# Fitting an antibody to a MafI family immunity protein

How do you cover a surface where greasy and aromatic helix side chains lie among acids and bases? A binder must bury the former without stranding the charges of the latter. Our target, a MafI family immunity protein from a viral metagenome, poses this problem to an antibody Fv.

Target sequence: MKVTNTDLLKNRYKYSIDILEQNIVENHLDEKILLATQKLTPEFCVKYILDLDIEGGGEESYIFDVCYILGFQKHITEKELMDLIST

Starting design: VH: EVQLVQSGAEVKKPGSSVKVSCKASGYTIKYDLISWVRQAPGQGLEWMGEIDVFQDETYYAQKFQGRVTITADESTSTAYMELSSLRSEDTAVYYCARKDLYERTTFDYWGQGTLVTVSS VL: NFMLTQPHSVSESPGKTVTISCTRSSGNIRYFSVQWYQQRPGSAPTTVIYRASNRPSGVPDRFSGSIDSSSNSASLTISGLKTEDEADYYCQSLDSENNGVVFGGGTKLTVL

Predicted structure:
């Protein structure tokens, strides 16, 4: 099933994780739009969204930290994300 | 330009309720989070709660749970905060503040504030 | 939950540099970015720094933000201090456990 950023903006909580995974790379799904419109899992966030490369860079390396993700995904707990980061 | 315009100052008696409005101009609030933050005279900022307009979900600080109700009307781009069972310590300036679609960690625009005075 | 602790006041002369600290009581500040707001007397707060070190459009580059993981603190640094910078400054972070927001107690900056 093809999903675009326009589809995400029109449809809150519509697409399963499996469909989002099939489309995120192929259709260049925007991480901010995904966070704002869809219900994500901690595993999806760690695999596709989270960017903790603080050692490697400047300001852009902070964009998708734990605090940022939790600001969108209120059903995800801090512990769930932190446990996955440690593995 | 994004602008948040709040309703005017109010004087209330203890035990009554107040409802403050926050109207956005220049855009739709459909994807915004709208928070309410208060500041008692000479004091710091205190977060009260927020509404996620797109998800139609509300979150309240525990201190205000049961006394505060936050709502939004997407068609008029207006958010509301109602605080009940007012006490003198609720005398404060009440601000609305937004988090937009692309930035949910910070409040990028604030209303001008609404002074609510609770006195007998 | 956690607290953000700021000094009650700081002062410095025009043209100099001032640093305002914000210490997080628990949880690693590296993962939980801090925002900074300026509030002039009688006005609503405005954002000067978000996500630790980013400036919104229109904020002068003499405002900068940083973190120090060893002290678990964030800092707002204002260089080339101007009299118009005299204001209250608040740090803020998300409170993810309670789906909310925590503000620091505020710092009054006096420019002498």
């Amino acid at each position: 099933m093809k999903v675009t950023n326009t589809d995400l903006l029109k449809n809150r909580y519509k697409y399963s994780i499996d469909i989002l995974e099939q489309n995120i790379v192929e259709n260049h799904l925007d991480e901010k739009i995904l966070l704002a419109t869809q219900k994500l899992t901690p595993e999806f966030c760690v695999k596709y969204i989270l960017d903790l490369d603080i050692e490697g860079g400047g300001e852009e390396s902070y964009i998708f930290d734990v605090c940022y993700i939790l600001g969108f995904q209120k059903h995800i707990t801090e512990k769930e994300l932190m446990d996955l980061i440690s593995t | 330009e994004v602008q948040l315009v709040q309703s005017g100052a109010e004087v209330k008696k203890p035990g009554s309720s107040v409802k403050v409005s926050c109207k956005a101009s220049g855009y739709t609030i459909k994807y915004d989070l709208i928070s309410w933050v208060r500041q008692a005279p000479g004091q710091g900022l205190e977060w009260m709660g927020e509404i996620d307009v797109f998800q139609d979900e509300t979150y309240y600080a525990q201190k205000f749970q049961g006394r505060v109700t936050i709502t939004a009307d997407e068609s008029t781009s207006t958010a509301y905060m109602e605080l009940s069972s007012l006490r003198s310590e609720d005398t404060a300036v009440y601000y609305c503040a937004r988090k937009d679609l692309y930035e949910r960690t910070t409040f990028d625009y604030w209303g001008q504030g609404t002074l609510v005075t609770v006195s007998s | 939950n956690f607290m953000l602790t700021q000094p009650h006041s700081v002062s410095e002369s025009p043209g100099k540099t001032v640093t305002i600290s914000c210490t997080r009581s628990s949880g690693n500040i590296r993962y939980f970015s801090v925002q900074w707001y300026q509030q002039r007397p009688g006005s609503a707060p405005t954002t000067v720094i978000y996500r630790a070190s980013n400036r919104p459009s229109g904020v002068p580059d003499r405002f900068s933000g940083s973190i120090d993981s060893s002290s678990n603190s964030a800092s707002l640094t204002i260089s080339g201090l101007k009299t118009e910078d005299e204001a209250d400054y608040y740090c803020q972070s998300l409170d993810s456990e309670n789906n909310g927001v925590v503000f620091g107690g505020g710092t009054k900056l006096t420019v002498l």

Structures and outcomes here are all computed, not measured. Numbering is sequential along each chain. Binder residues are marked VH or VL, and unmarked residues are the target's. Each round mutates the parent, the best design so far.

## 1. VH D56->W / VL R51->L / VL S53->Q / VL N99->E

VL R51 rests against I63 and VL N99 against K74, while VH D56 grazes R12 and VL S53 grazes E59. Do these mutations weaken or strengthen the predicted grip?

They weaken it, and the parent stays. No reliable pose emerges to show which mutation is responsible.

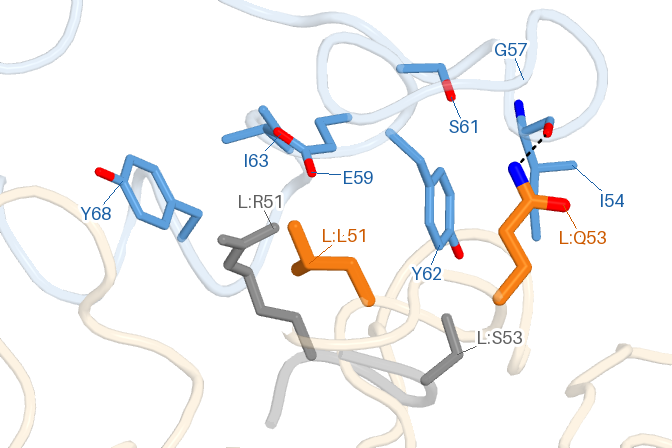
VL R51->L / VL S53->Q near E59, Y62 and I63, with old side chains gray, new ones orange and target residues blue. In every panel, a dashed line is a polar contact in that particular model; the text goes by what most predictions agree on, which may be fewer bonds.

## 2. VH R104->L / VL S33->Y / VL R51->Y / VL N54->H

VH R104 lies on G71 and F72, and VL R51 on I63. VL S33 brushes D65 and C67, and VL N54 brushes E59. What is the consequence of replacing them all?

Reduced predicted binding, with an uncertain pose. Removing two arginines may matter, but neither is tested alone.

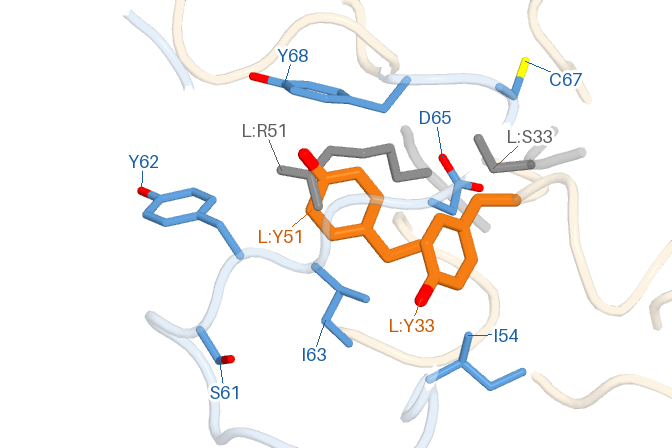
VL S33->Y / VL R51->Y beside I63, D65 and C67.

## 3. VH Y102->I / VL F32->Y

VH Y102 touches K32 and hydrogen-bonds through its backbone to Y68. VL F32 sits against V66, C67 and E78. Keep or toss this pair of mutations?

Toss it: predicted binding worsens, and the binder cannot be placed confidently. Either the lost ring or the added hydroxyl could be to blame.

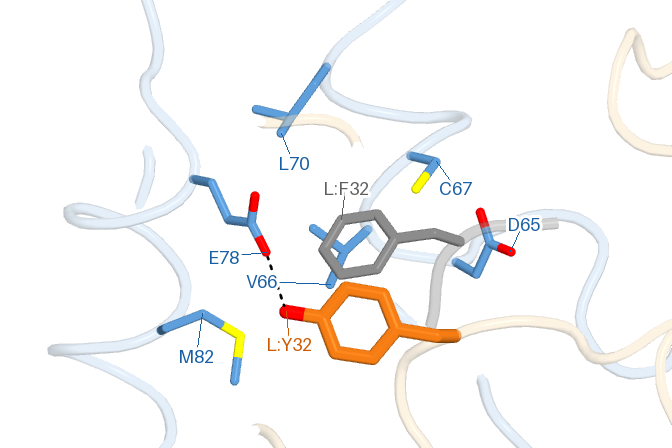
VL F32->Y among V66, C67, L70 and E78.

## 4. VH F54->L / VH Q55->R / VH Y102->L / VL R30->T

VH F54 contacts R12 and T37, VH Q55 contacts R12 and Y13, and VH Y102 meets K32 and Y68. VL R30 forms a salt bridge with E55. How does binding change?

It erodes in the prediction, leaving no dependable pose. Lost aromatic surface and a lost charge pair are both plausible causes.

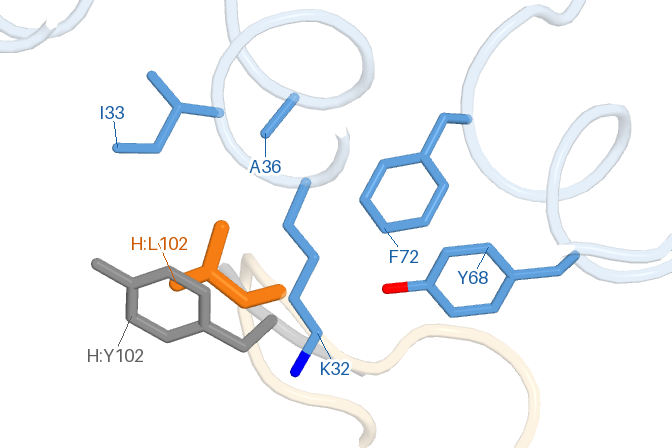
VH Y102->L near K32, I33 and Y68.

## 5. VH F54->W

In CDR-H2, VH F54 leans on R12 and T37, and its backbone hydrogen-bonds to R12. Would you agree that tryptophan makes a better predicted binder?

It does, and this becomes the parent. VH W54 retains just the R12 packing. Elsewhere, VH Y102 reaches I33 and VL S33 bonds to D65, while VH Y31, Q55 and Y59 lose contacts. The benefit may come from the whole interface resettling.

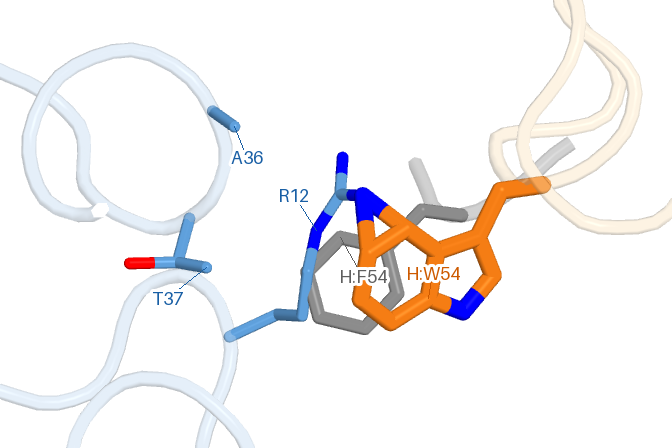
VH F54->W beside R12, A36 and T37.

## 6. VH Q55->N

VH Q55 now rests on R12. Does a shorter amide loosen or tighten the modelled grip?

Neither: it is essentially unchanged, so the parent stays. VH N55 adds a hydrogen bond to R12, which perhaps only replaces one to water.

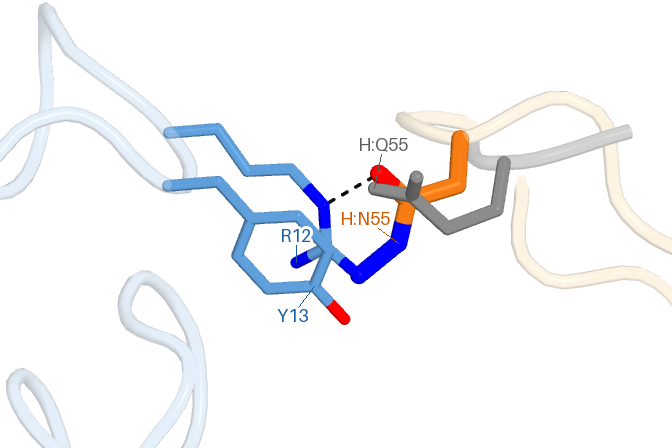
VH Q55->N next to R12 and Y13.

## 7. VH Y102->W

In CDR-H3, VH Y102 lies against K32 and I33, its backbone bonded to Y68. What follows from enlarging the ring?

Enhanced predicted binding, and a new parent. The pose shifts, and VH W102 spans K32, A36 and F72 while keeping the backbone bond. The broader indole probably covers this largely nonpolar patch better.

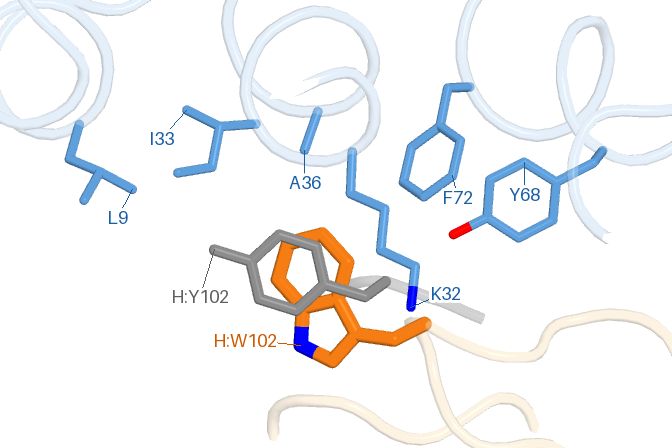
VH Y102->W among K32, A36, Y68 and F72.

## 8. VH Q55->F / VL L94->F

VH Q55 now hydrogen-bonds to the backbone of G71, and VL L94 touches C67. Are two phenylalanines worth keeping?

No, predicted binding is far worse, with no trustworthy pose. Phenylalanine side chains cannot donate hydrogen bonds, which may matter at either position.

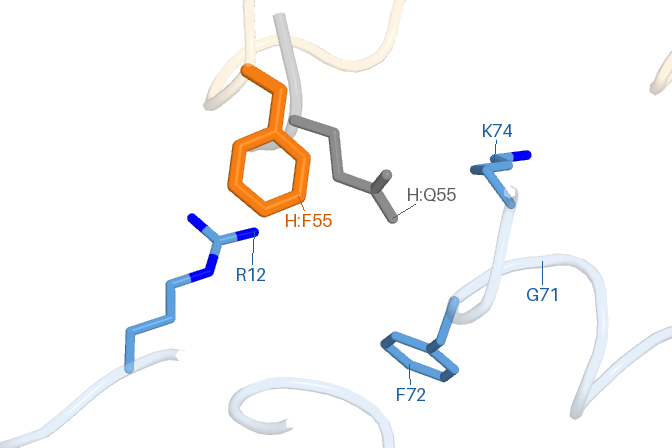
VH Q55->F near R12, G71 and K74, with the variant laid onto the parent's pose.

## 9. VH E103->R

VH E103 only skims I63 and Y68. What does reversing its charge do?

It sharply erodes predicted binding in this parent. Those faint contacts do not explain the loss, and no clear pose remains to inspect.

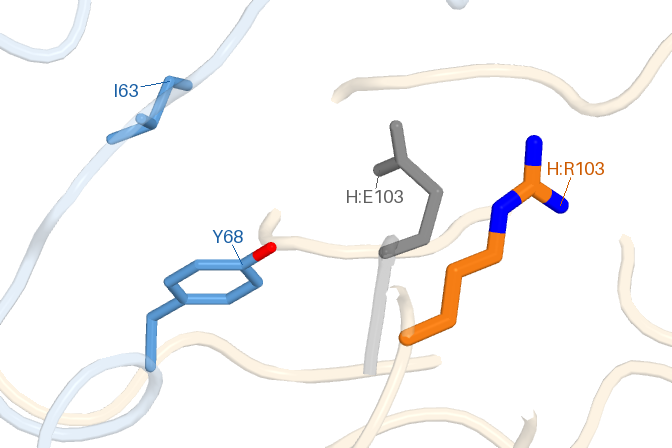
VH E103->R near I63 and Y68.

## 10. VH L101->W / VL S33->I / VL R51->M / VL N54->Y

VH L101 touches F72, and VL S33 touches Y62 and bonds to D65. VL R51 bonds to the E59 and S61 backbones while lying on Y62 and I63; VL N54 grazes G58 and S61. Is this more hydrophobic variant a better predicted binder?

No, it is far worse, and its placement is uncertain. Stripping out side-chain hydrogen bonds is a likely contributor.

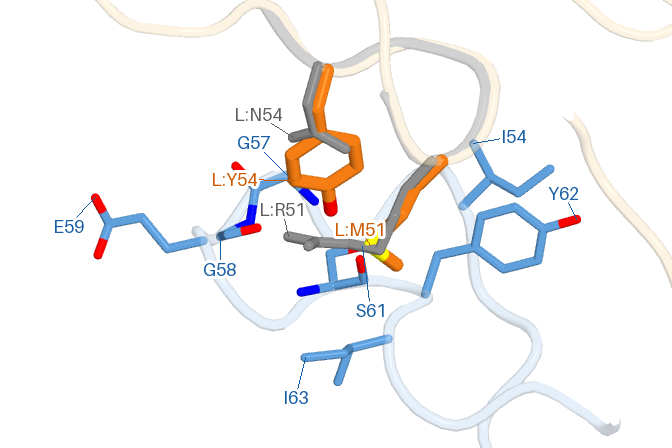
VL R51->M / VL N54->Y near E59, S61 and Y62, with the variant laid onto the parent's pose.

## 11. VL N99->H

In CDR-L3, VL N99 hydrogen-bonds to K74. Does histidine weaken or strengthen the computed hold?

Neither, and the parent stays. VL H99 simply leans on K74, while VH Q55 and VH E57 gain polar contacts with that lysine, possibly compensating.

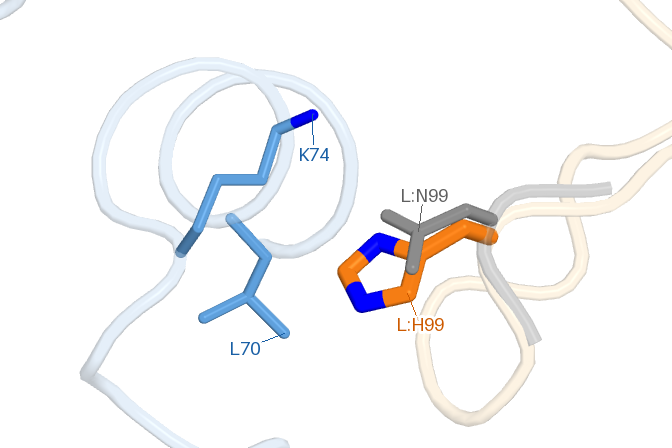
VL N99->H beside L70 and K74.

## 12. VH E57->K

VH E57 lies just within reach of K74. How would you sum up the effect of a lysine here?

Reduced predicted binding. The pose shifts, and VH K57 finds no stable partner. A positive charge may be unwelcome near the target's basic residues.

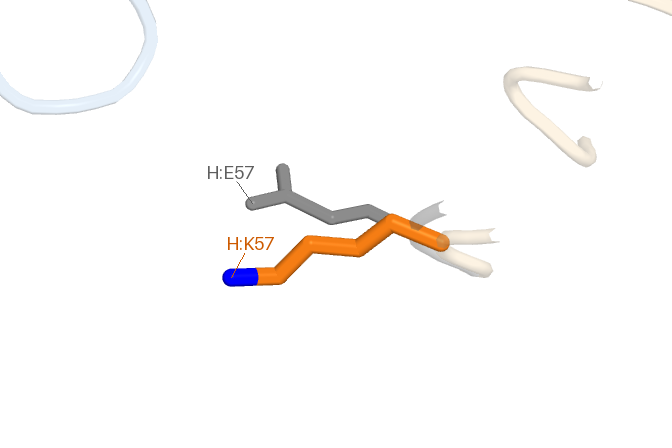
VH E57->K, with the old binder laid onto the new pose and no target residue close enough to draw.

## 13. VH Q55->W / VH L101->F / VH E103->R / VL L94->Y

VH Q55 bonds to the G71 backbone, VH L101 touches F72, VH E103 skims I63 and Y68, and VL L94 meets C67. Keep or toss?

Keep: predicted binding improves, and all four mutations enter the parent. In a shifted pose, VH W55 lies on R12 and bonds to the A36 backbone, and VH F101 covers A36 and F72. VH R103 reaches E59 and Y62 and forms a salt bridge with E60. VL Y94 spans C67, L70 and G71 and bonds to K74.

The same arginine fares badly alone in round 9, so its companions may help it reach the acidic loop. No single mutation can take the credit.

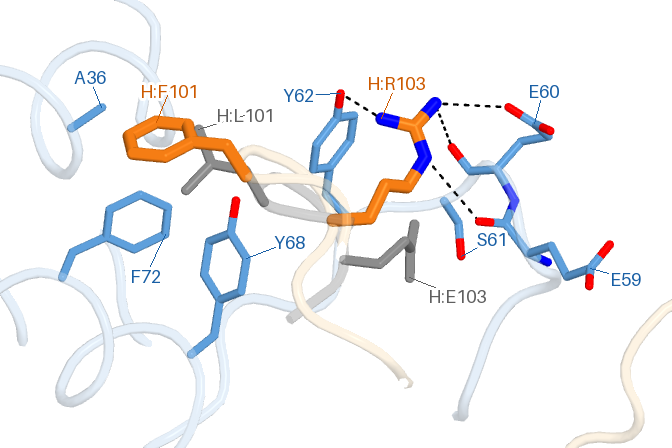
VH E103->R / VH L101->F with A36, E59, E60 and F72.

## 14. VH W55->Q / VL S96->E

VH W55 engages R12 and A36, and VL S96 touches L70. How do these replacements change binding?

They erode it severely in the prediction, and no convincing pose survives. Losing the indole may be costly, as may putting an acid beside the nonpolar L70.

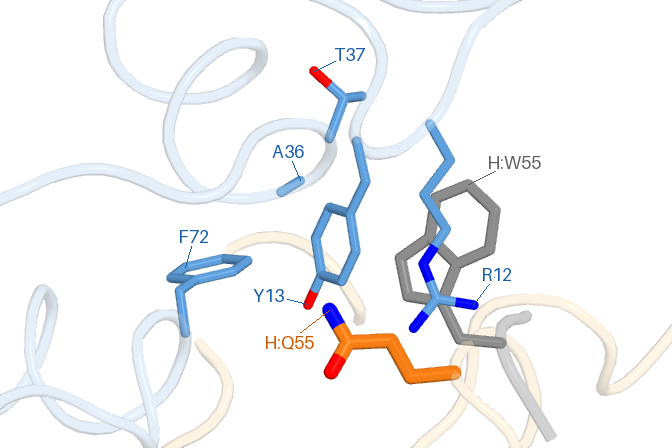
VH W55->Q near R12, A36 and F72.

## 15. VH W54->L / VH W55->F / VL F32->E / VL V101->N

VH W54 now only grazes L9 and A36, while VH W55 holds R12 and A36. VL F32 covers C67, L70 and E78, and VL V101 has no lasting contact. Would you agree that this variant should bind better?

The prediction disagrees: it is far worse. VH F55 touches R12 and A36 without the hydrogen bond, VL E32 scarcely reaches C67, and the other two make no steady contact. The lost bond and packing, plus an acid near E78, probably contribute.

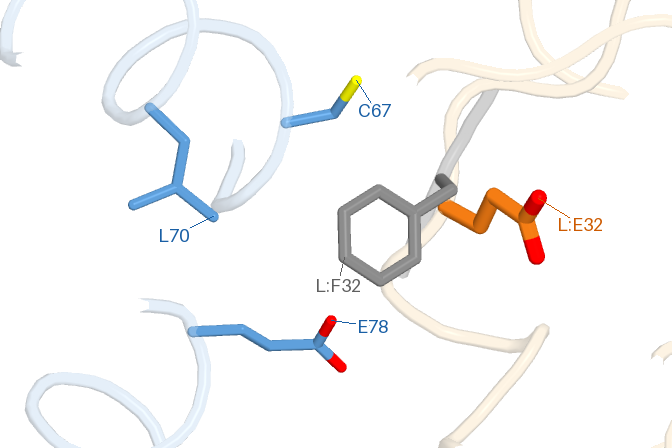
VL F32->E beside C67, L70 and E78.

## 16. VH W102->I / VH R103->D

VH W102 contacts K32, I33, A36, Y62 and Y68, while VH R103 engages E59, E60 and Y62. Does the predicted grip tighten or loosen?

It loosens greatly. VH I102 keeps only K32 and the backbone bond to Y68, and VH D103 merely brushes Y68. Lost packing and repulsion from the acidic loop could both contribute.

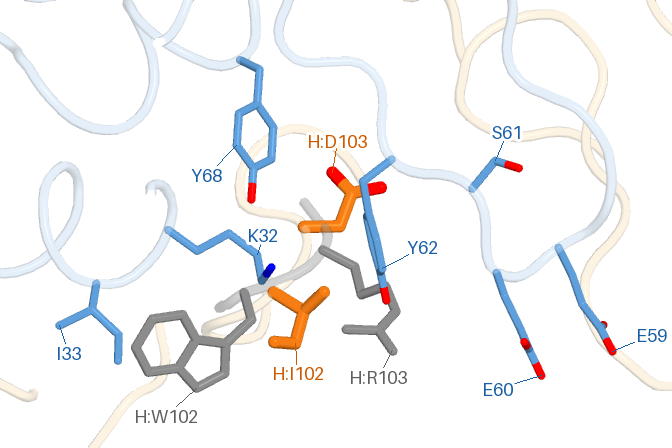
VH W102->I / VH R103->D near K32, E59, E60 and Y68.

## 17. VL S33->H / VL N99->H

VL S33 now just grazes C67, and VL N99 rests on K74. What do two histidines bring?

Enhanced predicted binding, so both are kept. VL H33 lies against D65 and hydrogen-bonds to it, while VL H99 stays on K74. Round 11 finds VL N99->H neutral, which points toward VL H33, although that test uses a different parent.

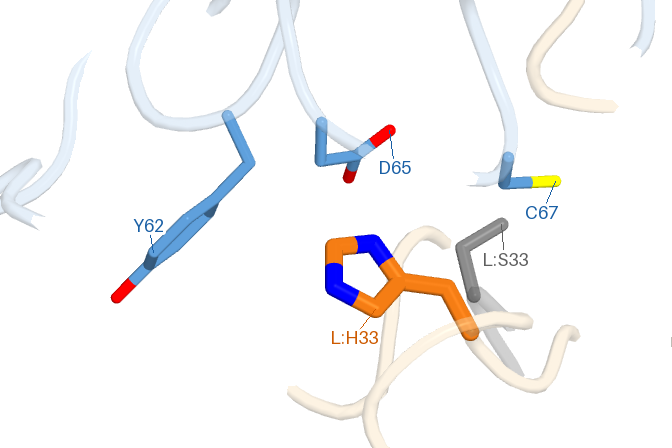
VL S33->H beside Y62, D65 and C67.

## What this target wants

The best design comes from round 17 and is predicted to bind far better than the start. It carries VH F54->W / Q55->W / L101->F / Y102->W / E103->R and VL S33->H / L94->Y / N99->H.

Final design: VH: EVQLVQSGAEVKKPGSSVKVSCKASGYTIKYDLISWVRQAPGQGLEWMGEIDVWWDETYYAQKFQGRVTITADESTSTAYMELSSLRSEDTAVYYCARKDFWRRTTFDYWGQGTLVTVSS VL: NFMLTQPHSVSESPGKTVTISCTRSSGNIRYFHVQWYQQRPGSAPTTVIYRASNRPSGVPDRFSGSIDSSSNSASLTISGLKTEDEADYYCQSYDSENHGVVFGGGTKLTVL

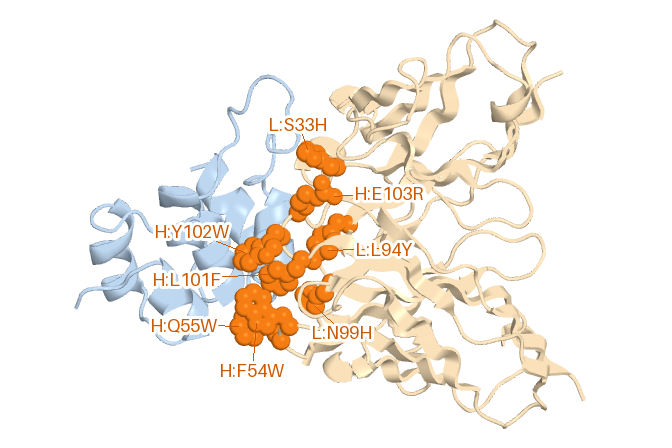
The final complex, target pale blue and binder pale orange, with side chains that differ from the start as orange spheres.

The predictions favor aromatic cover over the helices: VH F101 and W102 across K32, I33, A36 and F72, and VL Y31, F32 and Y94 around C67. Only the tryptophans at VH 54 and 102 show gains as single mutations, and the former ends up with little direct contact.

They also favor rings that can hydrogen-bond, with VH W55 at the A36 backbone, VL Y94 at K74 and VL H33 at D65. Complementary charges meet the loops: VH E57 faces R12, while VL R51 and VH R103 face E59, though VH R103 is favored only alongside its companion mutations.

The predictions argue against aliphatic replacements at VH 102, lysine at VH 57, acids beside L70, and trading hydrogen-bonding side chains for purely greasy ones. Most of these warnings come from combined mutations, so test each again in the parent you actually have.